# Reading a Binder Interface on a Bacterial DUF2203 Protein

A phenylalanine sits on a target helix, a lone aromatic ring among leucines, an asparagine and an arginine. What should a binder place against it, and against the loops and strand nearby? The target is a DUF2203 domain-containing protein from bacteria, and the binder is a 68-residue minibinder. Every structure and outcome here comes from computer modelling; nothing was measured at the bench.

Target: MSDEPEDTLEADGELPGRRLYTVAGANALIPHLGRVFDRLDAGRVQIQELVEELASLGVQIGHAVPPPLAADPEVRPLLEVLFEVNEELREVLSELSELGVEIKGLDGLVDVRSRYEGRIVYLCWRRGEPAFTHWHELEAGFPGRAPILEADDFEGTLLV

Starting design: SEEEEESAELIIKFLENLIGLLKIKKEMEEEGKVKENPPLFEMIQILIKINISIIEDYKEYVEEKEKQ

Computed backbone of the complex, before any changes:
Amino acid sequence: MSDEPEDTLEADGELPGRRLYTVAGANALIPHLGRVFDRLDAGRVQIQELVEELASLGVQIGHAVPPPLAADPEVRPLLEVLFEVNEELREVLSELSELGVEIKGLDGLVDVRSRYEGRIVYLCWRRGEPAFTHWHELEAGFPGRAPILEADDFEGTLLV
Amino acid sequence: SEEEEESAELIIKFLENLIGLLKIKKEMEEEGKVKENPPLFEMIQILIKINISIIEDYKEYVEEKEKQ
Repeated sequence: MSDEPEDTLEADGELPGRRLYTVAGANALIPHLGRVFDRLDAGRVQIQELVEELASLGVQIGHAVPPPLAADPEVRPLLEVLFEVNEELREVLSELSELGVEIKGLDGLVDVRSRYEGRIVYLCWRRGEPAFTHWHELEAGFPGRAPILEADDFEGTLLV
Repeated sequence: SEEEEESAELIIKFLENLIGLLKIKKEMEEEGKVKENPPLFEMIQILIKINISIIEDYKEYVEEKEKQ
């Protein structure tokens, strides 16, 4: 049996605790990460449209200005969009928590945890890169990332 | 009236959304996860503010209607 990471990410499967990744395991996430960013891109557009529509109705976030919003038939479509965005974001957060994936920036910055030289580090990836090719210390951030020289040095867990 | 019942149902949905968002926000804060997903936390905060703004607008609408 190949020791390749599983290709399937179970939406209803739960991984106990914080998952650690090998480089190969992290690379197996990349198609799923692309779909997560597509979902987040759509959510960002929906939020921007909600804010703009509310402003056009006289509602500015954080202001106590009483427009006739509640009686306005234009409010109902906004409610449905808001509900959809809320549920989508909840689902994304649940998926990321189960996978141990950290989205550090909406421009596509992703960290997952691994073990290197006996300590926890991040394997890092930016949307558009074909693979996880860099790593950094937990506190170094993306600018402090270094190339992965030997993938086998990075240990993961199959169960936590 | 039916219109008042439909308005109440909509506000209930906003309140349910707000409660869910606040639970997520609380969970992220208590588990130290804000720094793990900063842009998602920001999106949650914006959604909370939107829900609150709509709920406050509904309250003022009801109060103005009762004055008339």

The ring is the target's Phe83. The binder meets this site with helix 1, a loop around residues 32 to 37, and helix 2. Each trial changes the working design. A variant predicted to bind better becomes the new working design; any other is dropped.

## Arg76, Leu93 and Ile61 of the target

Q: Trial 1. Give a verdict on Glu6→Gln + Leu40→Lys: tighter, looser, or same binding?

A: Tighter, by prediction, and both mutations stay. On helix 1, Glu6 forms a salt bridge with the target's Arg76; Gln6 packs against that arginine and bonds to it through its backbone. At the start of helix 2, Leu40 packs on the target's Leu40, Leu93 and Ile103. Lys40 keeps Leu93 and adds a hydrogen bond to Ser97. Lysine's mix of greasy chain and charged tip plausibly suits that pair, though the trial cannot separate the two mutations.

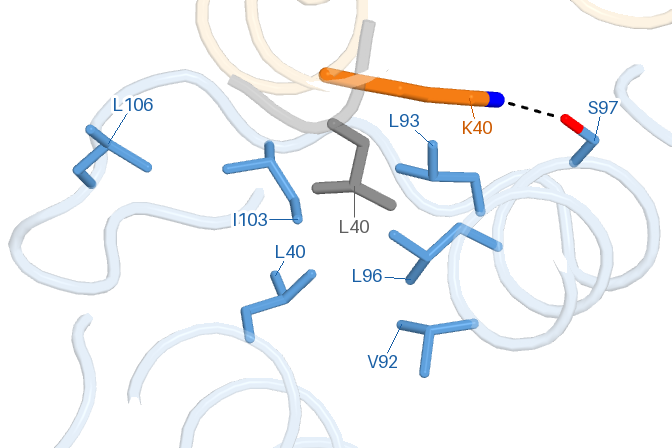
Binder Leu40→Lys, old side chain gray and new one orange, with target residues including Leu93, Ser97 and Ile103 in blue. In every panel, a dashed line is a polar contact in that particular model; only those that persist from model to model count as bonds in the text.

Q: Trial 2. Does Ile54→Val help or hurt?

A: It hurts, according to the model, and is dropped. Ile54, on helix 2, lightly touches the target's Ile61 and Leu82. Val54 touches both just as lightly and reaches Leu79 too, so the local contacts don't explain the loss. Valine's smaller greasy surface may be part of it.

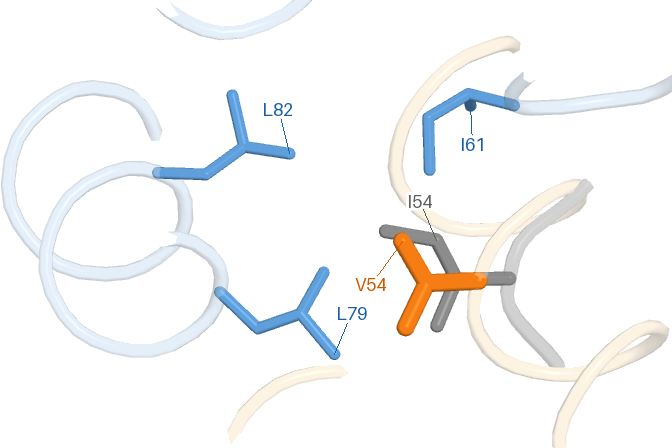
Binder Ile54→Val beside the target's Ile61, Leu79 and Leu82.

## The strand from Ile103 to Leu106, and the Ile61 loop

Q: Trial 3. Does the Lys13→Trp + Asn37→Arg + Pro39→Met variant enhance binding of the binder to the target?

A: No, it reduces predicted binding by a wide margin, and the working design stands. Trp13 packs on Phe83 as Lys13 does. In the loop, Asn37 packs on Glu102 and its side chain bonds to the backbone of Ile103; Arg37 holds no steady contact. Met39 keeps Ile103 but trades Lys104, Gly105 and Leu106 for the target's Phe37 and Leu40. Binder Glu36 also loses its salt bridge with Arg113. The lost polar contacts probably matter, but no single mutation can be blamed.

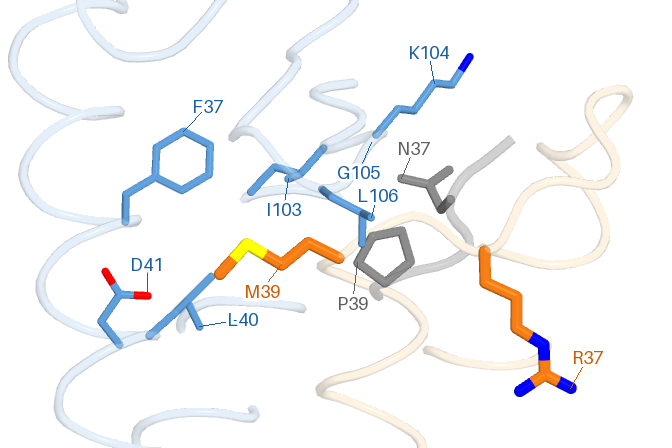
Binder Pro39→Met and Asn37→Arg near target residues including Leu40, Ile103, Lys104 and Leu106.

Q: Trial 4. Explain what Ser7→Asp + Pro39→Ile + Ser53→Gly does to the binding of the binder.

A: It enhances binding in the model, and all three mutations are kept. Ser7, on helix 1, only grazes Ala70, Ala71 and Arg76; Asp7 packs on Ala70 and forms a salt bridge with Arg76. Ile39 holds Ile103, Gly105 and Leu106 while giving up Lys104. On helix 2, Gly53 has just a light touch on Ile61 and Gly62 where Ser53 packs on Ile61. The new pairing of opposite charges is a likely contributor, but the three arrive together.

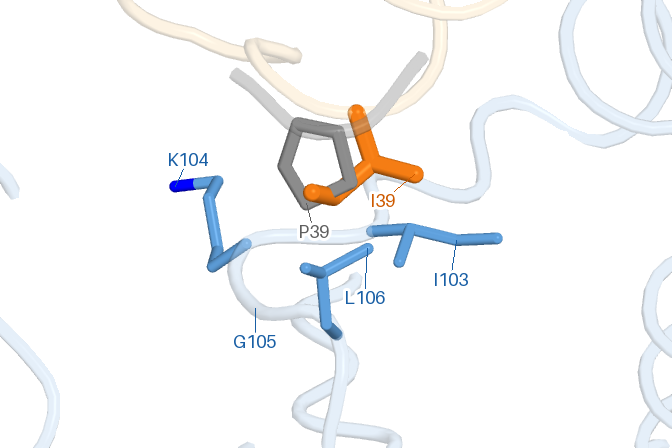
Binder Pro39→Ile against the target's Ile103, Lys104, Gly105 and Leu106.

Q: Trial 5. Is Gly53→Ser a gain-of-affinity substitution?

A: No, it greatly reduces predicted affinity, so glycine remains. This mutation stands alone, and Ser53 actually packs more firmly on Ile61. Meanwhile Asp57, further along helix 2, loses its side-chain hydrogen bonds to the backbones of Gly62 and His63. Perhaps the larger residue unsettles how the helix meets this loop.

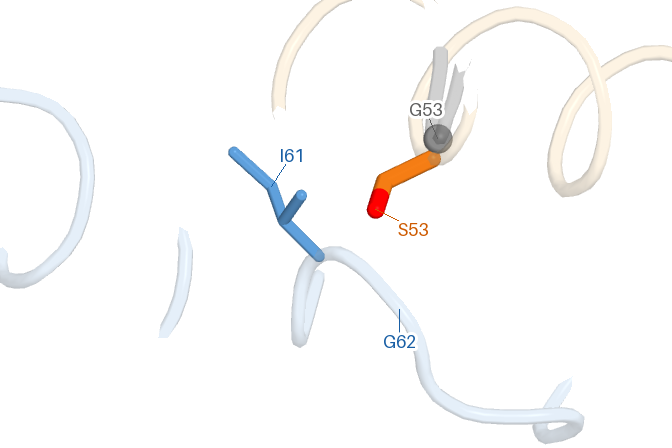
Binder Gly53→Ser beside the target's Ile61 and Gly62.

Q: Trial 6. True or false: the Leu21→Arg + Glu36→Ser + Pro38→Thr variant binds the target less tightly than the working design does.

A: True, it is predicted to bind far less tightly, and it is set aside. In the working design, Leu21 packs on Arg90, Glu36 forms a salt bridge with Arg113 despite lying near the like-charged Glu102, and Pro38 packs on Lys104. The model cannot place the variant reliably, so its new contacts can't be read. Serine has no charge to offer Arg113, which may be one cost among several.

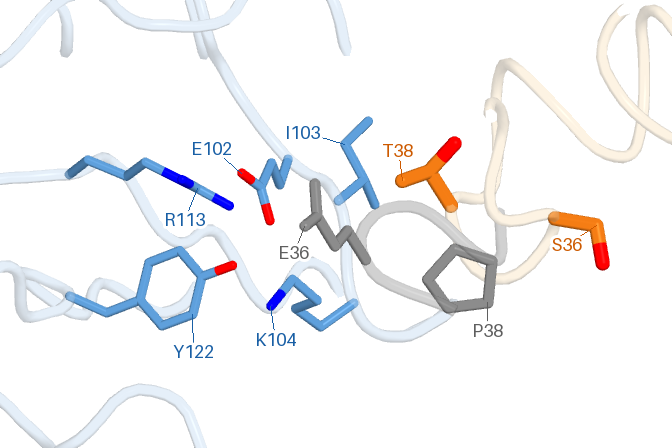
Binder Glu36→Ser and Pro38→Thr, laid onto the earlier design's pose, near the target's Glu102, Lys104 and Arg113.

## The helix from Phe83 to Leu93

Q: Trial 7. Give a verdict on Glu31→Asn + Leu47→His: tighter, looser, or same binding?

A: Much looser, the model predicts; the working design is unchanged. Residue 31 has no steady target contact before or after. On helix 2, Leu47 packs on Asn86 and Leu89, and His47 does the same while adding a hydrogen bond to Asn86. Yet binder Asn17 and Asn51 both lose their own bonds to Asn86, and Met43 loses its packing on Arg44. A polar ring may suit Leu89 less well than leucine does.

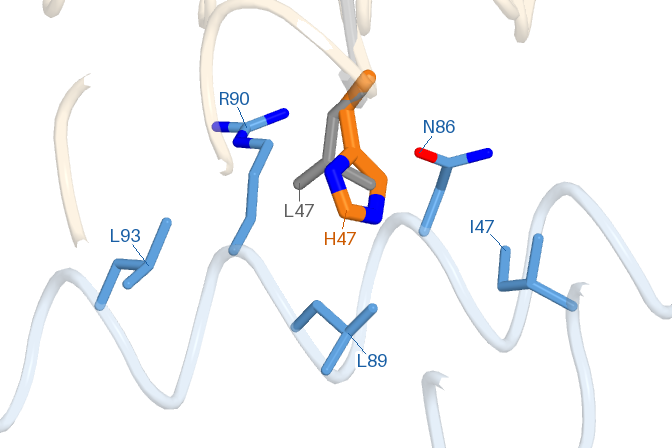
Binder Leu47→His among target residues including Asn86, Leu89 and Leu93.

Q: Trial 8. Does Phe14→Ser + Ile54→Thr help or hurt?

A: It hurts badly, by prediction, and goes no further. Phe14, on helix 1, packs on the target's Phe83, while Ile54 packs on Ile61. Both replacements are smaller or more polar, which likely weakens greasy packing. The variant has no trustworthy modelled pose, so the two effects can't be told apart.

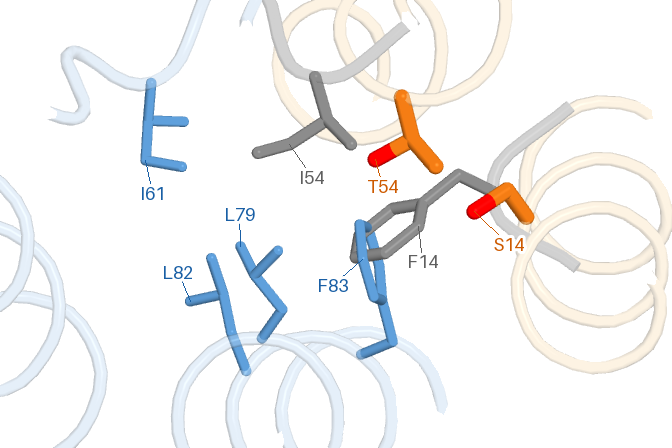
Binder Ile54→Thr and Phe14→Ser near the target's Ile61, Leu79, Leu82 and Phe83.

Q: Trial 9. Does the Ile44→Val variant enhance binding of the binder to the target?

A: No, predicted binding is essentially unaltered, and isoleucine stays. Ile44, on helix 2, packs on Leu93; Val44 touches it more lightly, and Asp57 loses a bond to the backbone of His63. Valine is smaller but equally greasy, which may be why the change is tolerated.

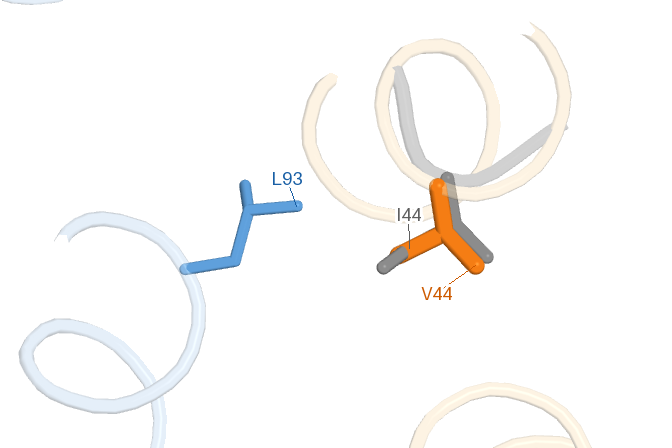
Binder Ile44→Val facing the target's Leu93.

Q: Trial 10. Explain what Asn17→Gln + Leu21→Trp + Asn37→Asp does to the binding of the binder.

A: It strongly impairs binding in the model, and none of it is kept. Asn17, on helix 1, packs on Phe83 and bonds to Asn86 and Arg90; Gln17 instead bonds to the backbone of Ile103. Trp21 leaves Arg90 for Leu93, Ile103 and Leu106, and Asp37 loses steady contact altogether. The whole binder sits differently, so these are contacts of another pose. Tryptophan's bulk might contribute to the shift, but the trial doesn't isolate it.

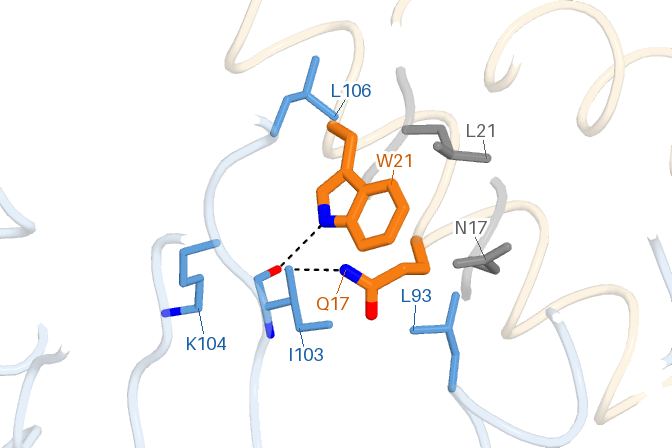
Binder Leu21→Trp and Asn17→Gln, with the old binder laid onto the new pose, near the target's Leu93, Ile103 and Leu106.

## Arg76 and Phe83 again, with the loop at Glu102

Q: Trial 11. Is Gln6→Glu + Asp7→Asn + Glu31→Lys a gain-of-affinity combination?

A: No, it reduces predicted affinity, and the working design holds. Asp7 gives up its salt bridge with Arg76 on becoming Asn7, which packs on Leu69 instead. Glu6 reaches Arg76 only through a backbone hydrogen bond, and Lys31 brushes the like-charged Arg18. Losing the charge at position 7 is a reasonable suspect, not a proven one.

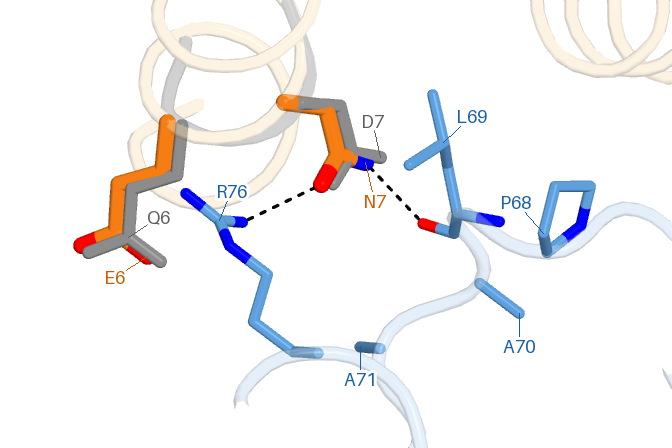
Binder Asp7→Asn and Gln6→Glu near target residues including Leu69, Ala70 and Arg76.

Q: Trial 12. True or false: the Gln6→Asn + Ile24→Arg variant binds the target less tightly than the working design does.

A: True, and the predicted loss is large; both mutations are discarded. Asn6 bonds to Arg76 through its backbone, where Gln6 only grazes it. Ile24, on helix 1, lightly touches Arg90 and Ser94, whereas Arg24 lightly touches Ser97. Elsewhere, Ile44 loses Leu93 and Asp57 loses its bonds to the backbones of His63 and Ala64. A second positive charge near Arg90 may be unwelcome.

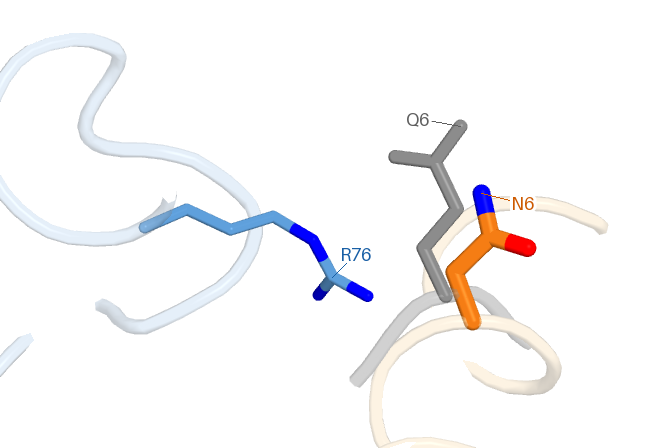
Binder Gln6→Asn beside the target's Arg76.

Q: Trial 13. Give a verdict on Lys13→Trp + Phe14→Ile + Ile50→Lys: tighter, looser, or same binding?

A: Far looser, as predicted, so nothing changes. Lys13 and Phe14 both pack on Phe83, and Ile50, on helix 2, packs on the target's Ile47 and Leu82. The variant's pose is too uncertain to interpret. Lys50 would put a charge where the neighbors are greasy, a plausible but unisolated cost.

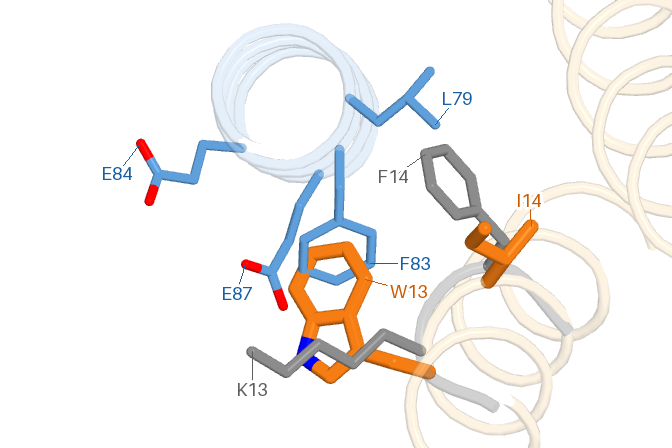
Binder Lys13→Trp and Phe14→Ile, laid onto the earlier design's pose, near the target's Leu79, Phe83 and Glu87.

Q: Trial 14. Does Phe14→Ile + Leu21→Glu + Asn37→Gly help or hurt?

A: It hurts severely in the model, and the working design stays. Phe14 packs on Phe83 and Leu21 on Arg90; Asn37 packs on Glu102 and bonds to the backbones of Val101 and Ile103. No dependable pose emerges for the variant. Glycine has no side chain to replace asparagine's contacts, but the other two mutations could matter as much.

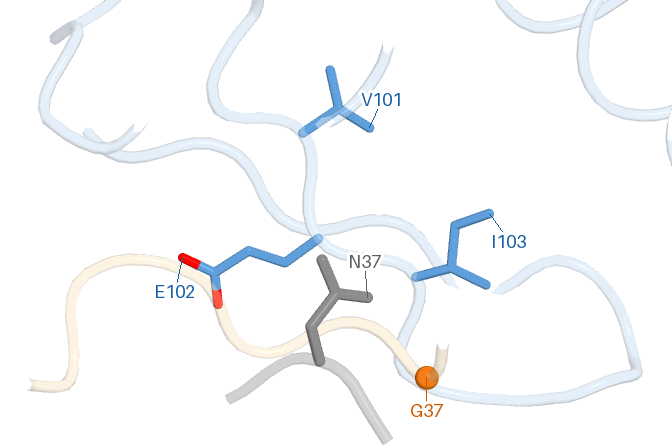
Binder Asn37→Gly, laid onto the earlier design's pose, near the target's Val101, Glu102 and Ile103.

## Leu89, Leu93 and the Gly62 loop

Q: Trial 15. Does the Met43→Leu variant enhance binding of the binder to the target?

A: Yes, it enhances predicted binding, and Leu43 is carried forward. Met43, on helix 2, packs on Arg44, Leu89 and Leu93; Leu43 keeps the two leucines and drops the arginine. Asn37 loses its bonds to the backbones of Val101 and Ile103, and Asp57 its bond to His63. The contacts alone would not foretell a gain, though a compact greasy residue does suit two leucines.

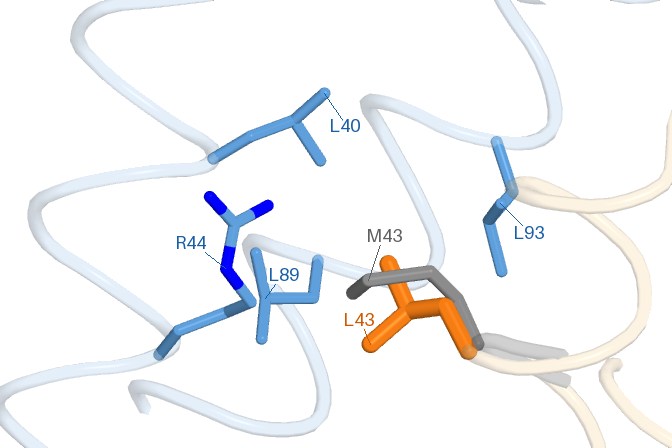
Binder Met43→Leu among the target's Leu40, Arg44, Leu89 and Leu93.

Q: Trial 16. Explain what Glu3→Asp + Asp57→Asn does to the binding of the binder.

A: It greatly impairs binding, by prediction, and is rejected. Asp3 grazes Arg76 as Glu3 does, and Asn57 keeps the side-chain bond to the backbone of Gly62. Asn17 loses Phe83 and Lys33 loses Arg18, while Ile54 gains Leu79 and Leu82. These mixed changes don't account for so large a drop.

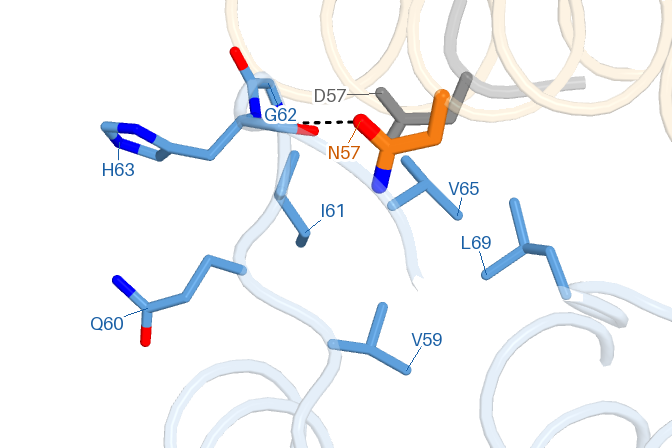
Binder Asp57→Asn near target residues including Ile61, Gly62 and His63.

Q: Trial 17. Is Leu10→Ala + Lys40→Tyr + Asp57→Glu a gain-of-affinity combination?

A: No, predicted affinity falls sharply, and the mutations are dropped. Leu10, on helix 1, packs on Leu79 and Glu80; Lys40 packs on Leu93 and bonds to Ser97; Asp57 bonds to the backbone of Gly62. The variant's placement is unreliable. Alanine offers much less greasy surface than leucine, one possible cause of three.

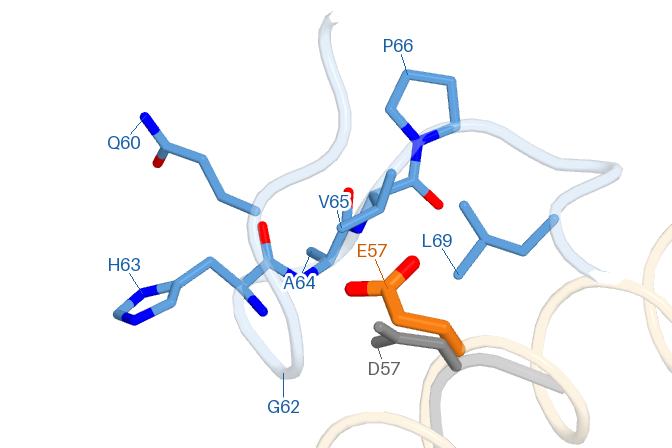
Binder Asp57→Glu, laid onto the earlier design's pose, near target residues including Gly62, His63 and Leu69.

Q: Trial 18. True or false: the Lys13→Val + Leu47→Tyr variant binds the target less tightly than the working design does.

A: True, it is predicted to bind much less tightly, and the working design is left alone. Lys13 packs on Phe83, and Leu47 on Asn86 and Leu89. The model gives no firm pose for the replacements. A large ring with a polar group may fit poorly where leucine sits, but Lys13→Val is changed alongside it.

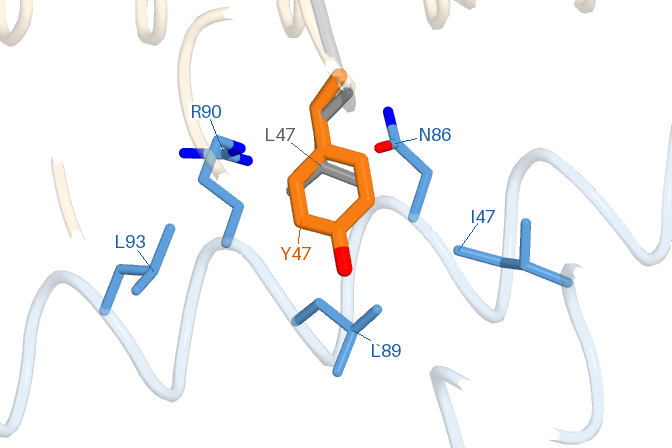
Binder Leu47→Tyr among target residues including Asn86, Leu89 and Leu93.

## What this target wants from a binder

The best design is the one reached with Met43→Leu. It carries Gln6, Asp7, Ile39, Lys40, Leu43 and Gly53, and is predicted to bind far better than the starting design.

Final design: SEEEEQDAELIIKFLENLIGLLKIKKEMEEEGKVKENPIKFELIQILIKINIGIIEDYKEYVEEKEKQ

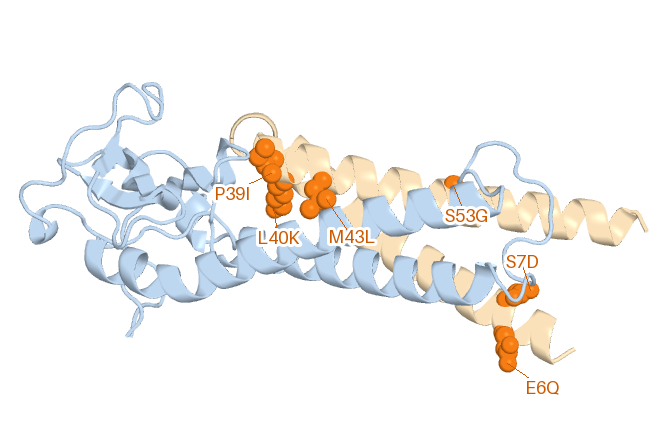
The whole final complex, target pale blue and binder pale orange, with side chains that differ from the start as orange spheres.

The predictions favor a greasy core. Leu10, Phe14, Leu43, Ile44, Leu47, Ile50 and Ile54 meet the target's Leu79, Phe83, Leu89, Leu93, Ile47, Leu82 and Ile61. The clearest evidence comes from mutations tried alone: leucine beats methionine at 43, valine equals isoleucine at 44, and valine falls short at 54. Polar or shrunken replacements elsewhere in this core accompany large predicted losses, always alongside other mutations.

Around the core, charge and polarity need matching. Asp7 faces Arg76, Glu36 pairs with Arg18 and Arg113, and Lys40 spans Leu93 and Ser97. Asn17 and Asn51 bond to Asn86. Asn37 is best left in place: arginine, aspartate and glycine there all appear in much weaker variants, though its backbone bonds can vanish without harm, as Met43→Leu shows.

Near the Gly62 loop, the predictions favor glycine at 53, where serine alone is costly, and aspartate at 57, where asparagine and glutamate appear only in poor combinations. Avoid adding positive charge near Arg90, polar rings at 47, and judging a mutation by its own contacts alone.